Designing a minibinder against a head-tail adaptor protein

A methionine at the very tip of the target's chain marks one edge of this binding site, which also takes in a short helix, several strands and the neighboring loops. The target is a head-tail adaptor protein from a marine sediment metagenome, and the binder has 63 residues in three helices.

Target sequence: MGFRQMLNATGTIRRYSSGSPDAHGNPVKTWSDLATDVPCRLQPRRGREAVQPTQVVVGSHVLFLEIGTDITERDRVVVATLTYEVLFVGDAAGQGHHLEVELEMTKE

Starting binder: SYRDKVIEKIKEKSFDFIKENKLDISLMDFISMRYIIGYNEENIDEDYLFKKSLEFYLELKNQ

Co-folded model of the target and the binder:
Amino acid sequence: MGFRQMLNATGTIRRYSSGSPDAHGNPVKTWSDLATDVPCRLQPRRGREAVQPTQVVVGSHVLFLEIGTDITERDRVVVATLTYEVLFVGDAAGQGHHLEVELEMTKE
Amino acid sequence: SYRDKVIEKIKEKSFDFIKENKLDISLMDFISMRYIIGYNEENIDEDYLFKKSLEFYLELKNQ
Repeated sequence: MGFRQMLNATGTIRRYSSGSPDAHGNPVKTWSDLATDVPCRLQPRRGREAVQPTQVVVGSHVLFLEIGTDITERDRVVVATLTYEVLFVGDAAGQGHHLEVELEMTKE
Repeated sequence: SYRDKVIEKIKEKSFDFIKENKLDISLMDFISMRYIIGYNEENIDEDYLFKKSLEFYLELKNQ
């Protein structure tokens, strides 16, 4: 029995870059898929038991990922056609075993 | 720190729980399962949370 078996969905990690300026000289942000079919588990944050996993920000959802997944606080995650902003990327209790990512559903 | 103390208590109880119930899972994998349950459950009773973790283990084992 391993952590990978607990991951019941797949997600896409999107990252933006500043592209060439438009006709008015403004940088154009371009979103692209950094990784697709990423094993994950997405849960609404419903529990009251917290191992104090975040310093400042708590999102609407928690995303569980394998350790070593390339994800940062400027990325977005798409799961089941819904897009989420990454608020915080945590190493689960500092144990180096899996990632717990704080997410907020995008309003756009 | 308080966080370190909470983590160590969960580890100790998880180790005992795995041994007592003869679960086929590593300590850290069970702790991940316990966290998944803890984030999803409004009830903070420890016995309840470990019981839910066992239920989750059995569901995955039977797939």

The complexes are predicted and their interfaces judged by calculation, so neither structures nor outcomes are measured. Each round changes the binder and compares it with the reference, the best design so far. Target residues are always identified as such, and all others belong to the binder.

Round 1. Asp29 goes to Asn and Tyr57 to Phe. In helix 2, Asp29 lies against target Gly2 and hydrogen-bonds to target His97 and the backbone of target Phe3. In helix 3, Tyr57 rests on target Met1. The result is a large predicted loss, with no reliable placement of the binder. The lost charge, the lost hydroxyl or both could be responsible.

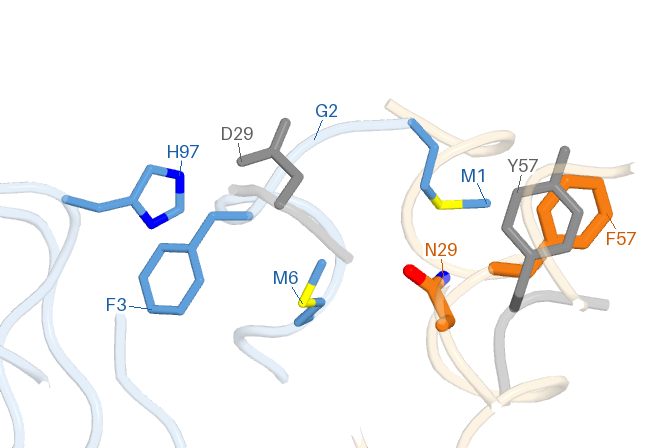
Asp29 to Asn and Tyr57 to Phe, overlaid on the reference pose near target Met1, Gly2, Phe3 and His97, with old side chains gray, new ones orange and target residues blue. Throughout, dashed lines are the polar contacts of just the one model drawn; only those that persist from model to model count as bonds in the text.

Round 2. Two changes fall in helix 3, Glu46 to Asn and Phe56 to Gln. Glu46 has no consistent partner, while Phe56 lies against target Met6 and Arg41. The calculation strongly disfavors the pair and finds no dependable pose. The likelier cause is Gln56, a polar amide where a ring covered a methionine.

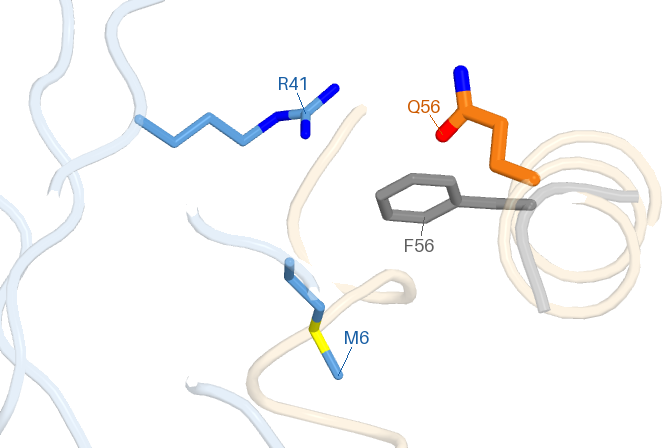
Phe56 to Gln, overlaid on the reference pose beside target Met6 and Arg41.

Round 3. Met28 becomes Asp and Leu60 becomes Phe. Met28, in helix 2, touches target Gln95 and His97, and Leu60, in helix 3, meets target Met1, Gln5 and Met6. The modelled interaction gets weaker. Phe60 keeps the same partners. Asp28 leaves target Gln95 and hydrogen-bonds to target His97, while Ser32 loses its own bond to that histidine. Trading nonpolar cover for a charge may cost more than the new bond repays.

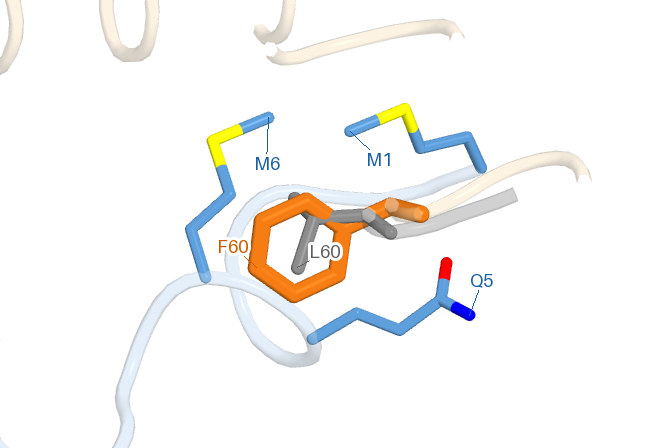
Leu60 to Phe, with target Met1, Gln5 and Met6.

Round 4. The changes are Asn40 to Leu and Tyr57 to Arg. Asn40, in helix 2, only grazes target Gln43, Arg46 and Gly47, and Tyr57 covers target Met1. Together they are predicted to impair binding severely, and the pose becomes uncertain. A charged side chain may be a poor partner for the methionine, though Leu40 could share the blame.

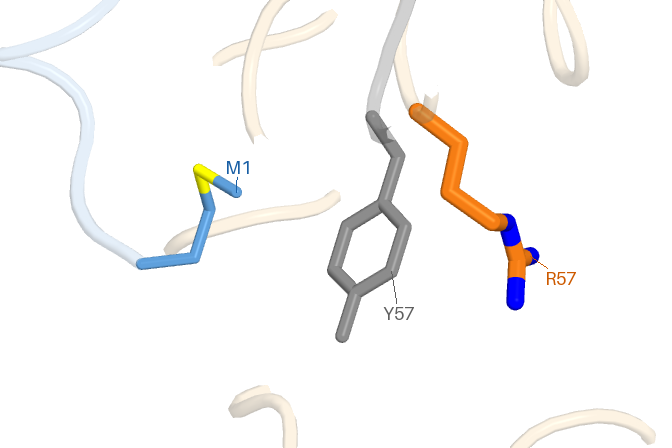
Tyr57 to Arg, overlaid on the reference pose next to target Met1.

Round 5. Arg3 goes to Gln and Leu60 to Ile. From helix 1, Arg3 brushes target Val51, Gln52, Pro53, Asp91 and Ala93, while Leu60 contacts target Met1, Gln5 and Met6. This brings a predicted gain, and both changes enter the reference. Gln3 hydrogen-bonds to target Gln52 and lies against target Ala93. Ile60 keeps the methionines but leaves target Gln5, and Asp24 gains a backbone-to-backbone hydrogen bond with target Met1. The shorter amide may fit the loops better than arginine, but the credit cannot be divided.

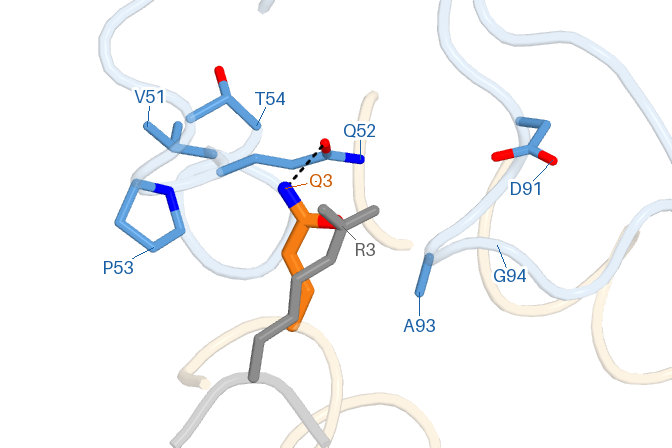
Arg3 to Gln, among target Val51, Gln52, Pro53, Asp91 and Ala93.

Round 6. Glu46 becomes Asn and Ile60 becomes Glu. In this reference, Glu46 sits near the like charge of target Glu49, and Ile60 touches target Met1 and Met6. The modelled interaction gets much weaker. Asn46 has no stable partner, and Glu60 keeps target Met1 and gains a backbone hydrogen bond with target Gln5, but leaves target Met6. Arg34 loses its salt bridge to target Glu49, and Tyr39 its backbone bonds to target Arg46 and Gly47. Placing a carboxylate by the methionines probably outweighs any relief from repulsion.

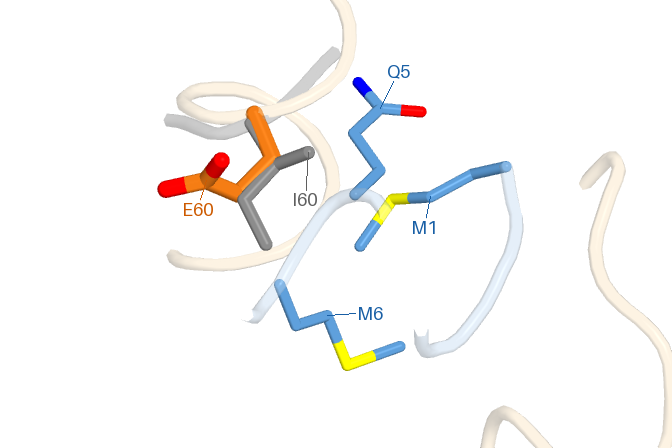
Ile60 to Glu, with target Met1, Gln5 and Met6.

Round 7. This round takes Glu8 to Ser and Tyr39 to Met. Glu8, in helix 1, has no regular target contact. Tyr39, in helix 2, lies against target Arg45, Ala50, Val62, Phe64 and Glu100, and hydrogen-bonds to target Glu100 and the backbone of target Arg46, Gly47 and Ala50. The calculation favors the variant, which becomes the reference. Ser8 stays clear of the target, while Met39 retains target Phe64 and the backbone bonds to target Arg46 and Gly47. Tyr2 now bonds to the backbone of target Ala50, and Asp29 regains its bond to target His97. A flexible side chain may let its neighbors settle, though Ser8 could contribute indirectly.

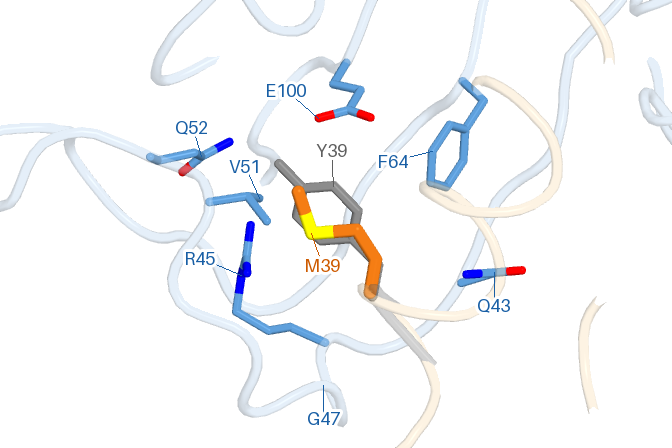
Tyr39 to Met, with target Arg45, Gly47, Phe64 and Glu100.

Round 8. In helix 2, Ser32 goes to Tyr and Gly38 to Pro. Ser32 sits against target Phe3 and hydrogen-bonds to target His97 and His98, while Gly38 skims target Gly47, Arg48 and Glu49. A large predicted loss follows, without a trustworthy pose. Tyrosine is probably too bulky for the serine's niche, and proline tends to break helices, so either could suffice.

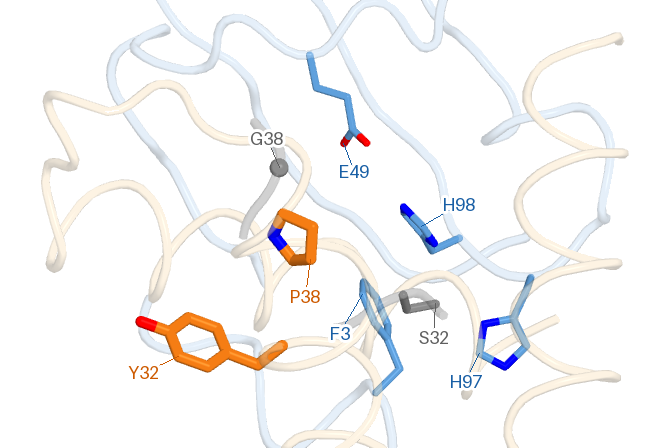
Ser32 to Tyr and Gly38 to Pro, overlaid on the reference pose near target Phe3, Glu49, His97 and His98.

Round 9. Lys11 becomes Arg and Glu42 becomes Gln. Lys11, in helix 1, hydrogen-bonds to target Gln95, and Glu42, in a loop, rests on target Arg48. The pair is predicted to impair binding. Arg11 preserves the bond, but Gln42 only brushes target Arg46 and Arg48. Tyr2 also lets go of target Ala50, and Ile7 of target Gln95. Removing a negative charge beside these arginines is a plausible cause.

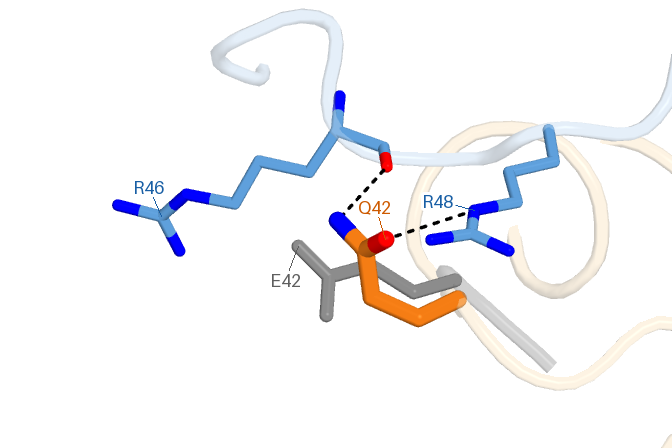
Glu42 to Gln, beside target Arg46 and Arg48.

Round 10. The changes are Glu42 to Met and Tyr57 to Trp, at positions that touch target Arg48 and Met1, respectively. The variant is heavily disfavored by the calculation, and its placement is unreliable. Methionine offers the arginine no opposite charge, and tryptophan may be too large for the tyrosine's place.

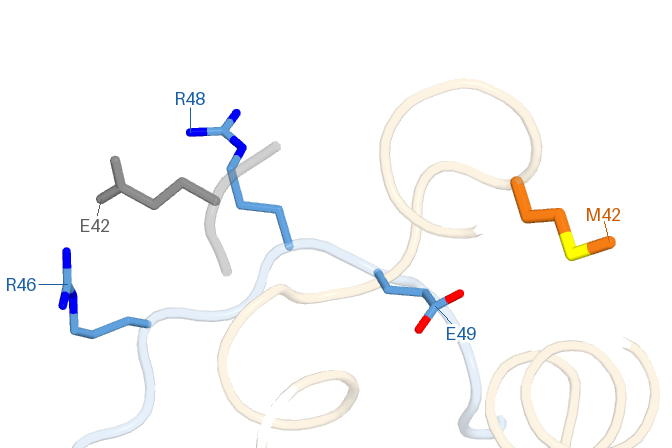
Glu42 to Met, overlaid on the reference pose near target Arg46, Arg48 and Glu49.

Round 11. Phe56 goes to Leu and Tyr57 to Ser. The first ring lies on target Met6 and Arg41, the second on target Met1. Predicted binding falls sharply, and no convincing pose emerges. Both replacements are smaller, so helix 3 probably loses much of the surface that covers the methionines.

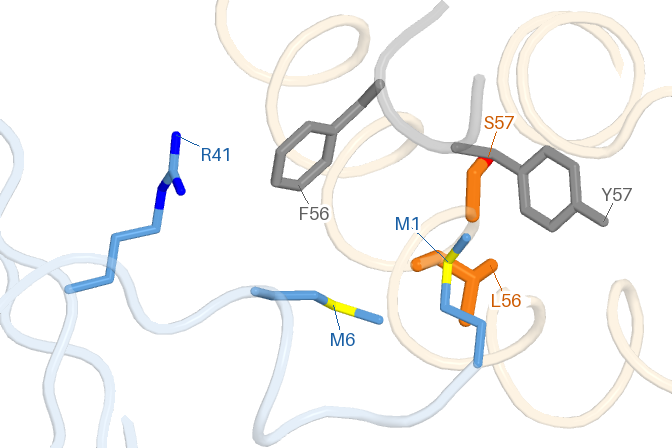
Phe56 to Leu and Tyr57 to Ser, overlaid on the reference pose with target Met1, Met6 and Arg41.

Round 12. Gln3 becomes Glu and Glu42 becomes Leu. Gln3 now rests on target Pro53, and Glu42 on target Arg48. The modelled interaction is far weaker, with no secure pose. Leu42 removes the charge beside the arginine, while Glu3 adds one beside a nonpolar proline, and either may be unwelcome.

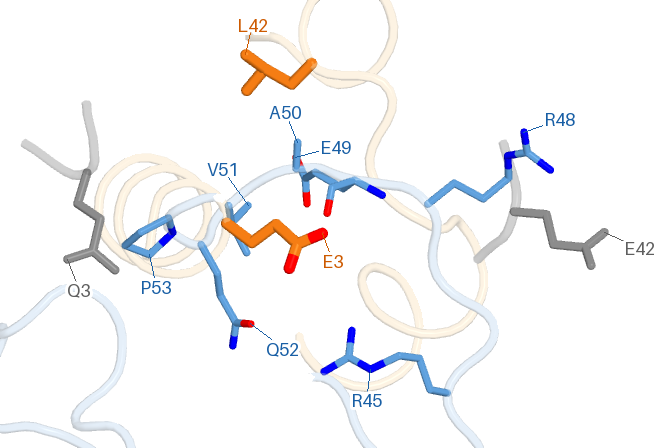
Gln3 to Glu and Glu42 to Leu, overlaid on the reference pose along the target loop that includes Arg48 and Pro53.

Round 13. This round takes Val6 to Ile and Met33 to Leu. Val6, in helix 1, touches target Val51, and Met33, in helix 2, touches target Met6. The outcome is a predicted loss. Leu33 keeps its partner, but Ile6 has no lasting contact. Ser32 loses its hydrogen bonds to target His97 and His98, and Tyr2 its bond to target Ala50. Even these conservative swaps seem to shift how the helices sit.

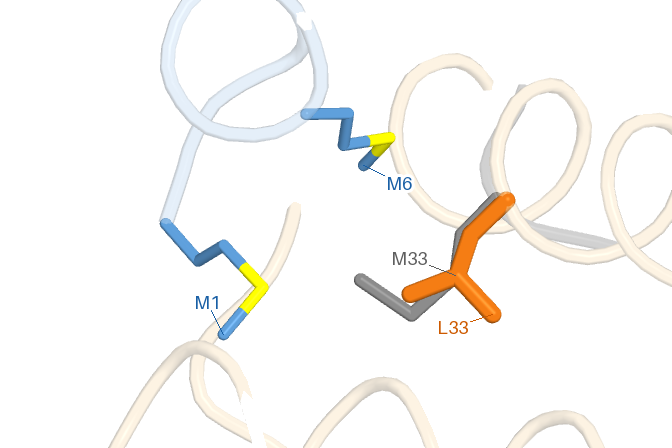
Met33 to Leu, with target Met1 and Met6.

Round 14. Tyr35 goes to Met and Leu49 to Ala. Tyr35, in helix 2, lies against target Ala92, Ala93 and His98, whereas Leu49, in helix 3, hardly reaches target Glu49. The calculation strongly disfavors this variant and cannot place it with confidence. Losing the ring may cost interface surface, and shortening the leucine may loosen the binder's own fold.

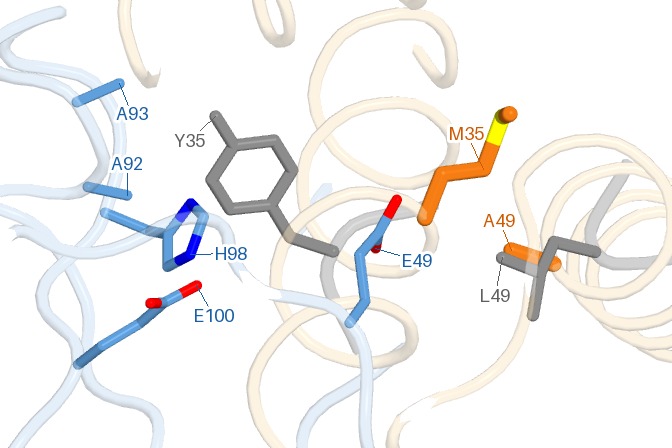
Tyr35 to Met and Leu49 to Ala, overlaid on the reference pose near target Glu49, Ala92, Ala93 and His98.

Round 15. Ser32 becomes Thr and Ile60 becomes Ser. Ser32 touches target Phe3 and bonds to target His97 and His98, while Ile60 here meets target Met1, Gln5 and Met6. The predicted loss is large. Thr32 still touches target Phe3 and His98 but has no hydrogen bonds to the histidines, and Ser60 reaches only target Met1. Asn40 gains a bond to target Gln43, while Ile7 leaves target Ala93 and Gln95. The added methyl may misalign the hydroxyl at 32, and serine is probably too small and polar at 60.

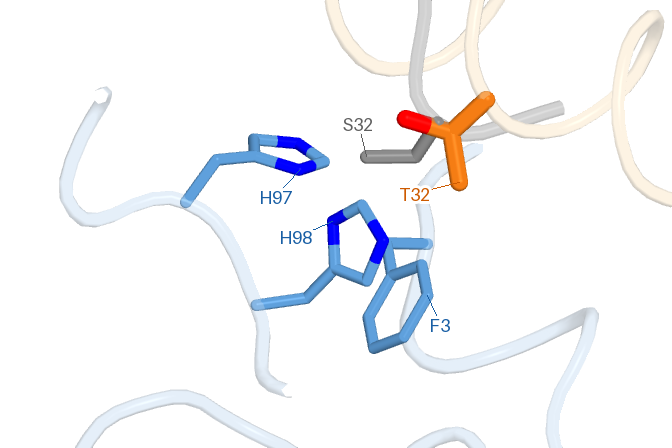
Ser32 to Thr, with target Phe3, His97 and His98.

Round 16. The changes are Ile36 to Phe and Glu42 to Asp. Ile36, in helix 2, nestles among target Met6, Arg41 and Phe64 and has a backbone hydrogen bond with target Gln43. Glu42 lies on target Arg48. The pair is predicted to impair binding greatly, leaving the pose in doubt. A ring may overfill the isoleucine's pocket, and aspartate keeps the charge but has less reach.

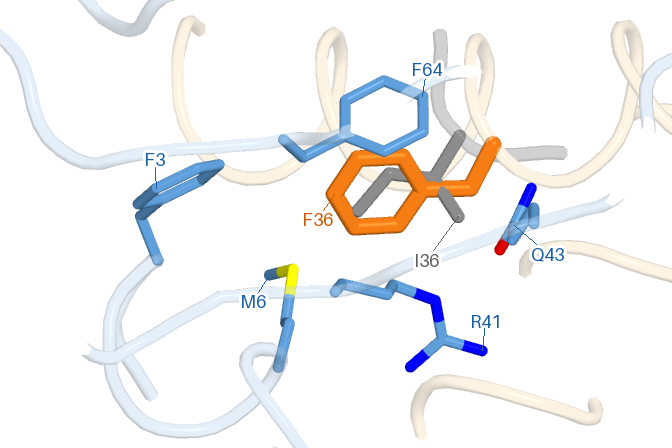
Ile36 to Phe, with target Phe3, Met6, Arg41, Gln43 and Phe64.

Round 17. Tyr35 goes to Phe and Ile36 to Ser. Tyr35 contacts target Ala92, Ala93 and His98, and Ile36 sits among target Met6, Arg41 and Phe64. The modelled interaction weakens greatly, with no credible pose. Serine would leave the nonpolar pocket underfilled, although the missing tyrosine hydroxyl may matter too.

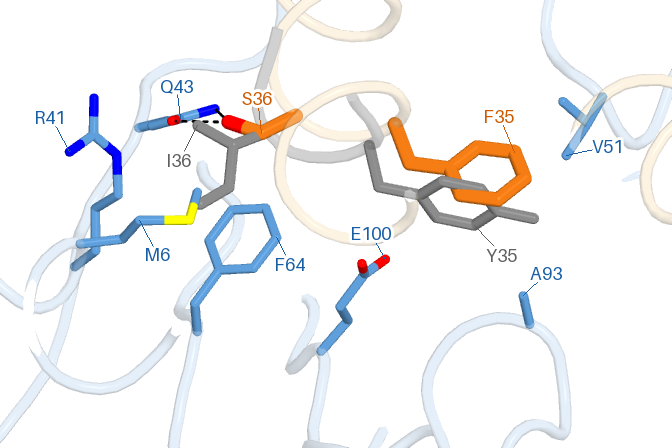
Ile36 to Ser and Tyr35 to Phe, with target Met6, Arg41, Val51, Phe64 and Ala93.

Round 18. Ile10 becomes Met and Leu54 becomes Lys. Ile10, in helix 1, just grazes target Glu49, and Leu54, in helix 3, has no consistent target partner. The pair is predicted to improve binding and is kept. Neither position gains a contact. Lys61 now touches target Met1, but hydrogen bonds are lost from Tyr2 to target Ala50, Asp24 to target Met1 and Ser32 to target His97. The contacts do not explain this gain.

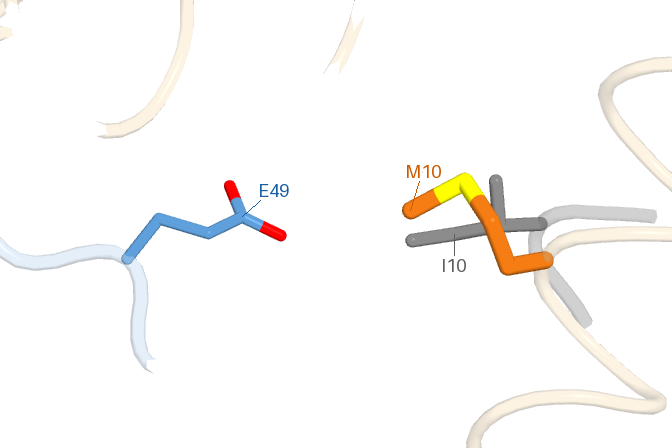
Ile10 to Met, near target Glu49.

The best design overall comes from round 18 and carries Arg3 to Gln, Glu8 to Ser, Ile10 to Met, Tyr39 to Met, Leu54 to Lys and Leu60 to Ile. It shows a large predicted gain over the start, and its interface is modelled with confidence.

Final binder: SYQDKVISKMKEKSFDFIKENKLDISLMDFISMRYIIGMNEENIDEDYLFKKSKEFYLEIKNQ

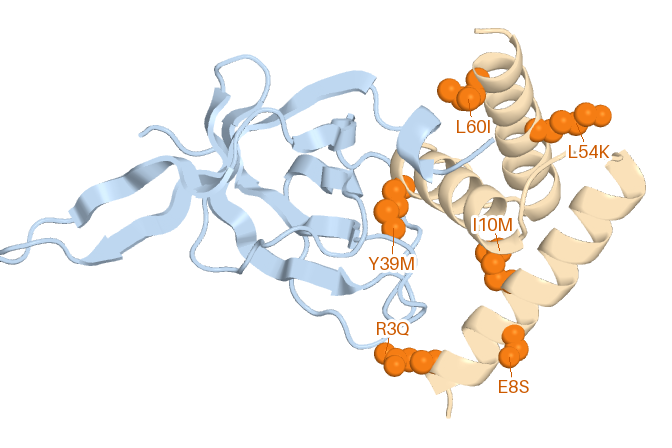
The final complex, with the target pale blue, the binder pale orange and side chains that differ from the start as orange spheres.

What does this target want? Every change comes paired with another, so preferences at single positions are inferences. The predictions favor nonpolar cover over target Met1 and Met6, supplied by Ile25, Met33, the rings of Phe56 and Tyr57, and a medium aliphatic side chain such as Ile60. They favor a mid-sized Ile36 against target Met6, Arg41 and Phe64, with Tyr35 beside it. At 39, methionine serves against target Val62 and Phe64 while the backbone bonds to target Arg46 and Gly47.

Around this core, the favored design keeps a small Ser32 by target Phe3, and Asp29 bonded to target His97 and the backbone of target Phe3. Ile7, Lys11 and Met28 meet target Gln95, Arg34 pairs with target Glu49, and position 3 holds a neutral amide. The predictions also favor retaining Glu42 near target Arg48. They weigh against charged or small polar side chains facing the methionines, extra bulk at 32 or 36, shrinking Ile36, proline in helix 2, and replacing Tyr35, Phe56 or Tyr57.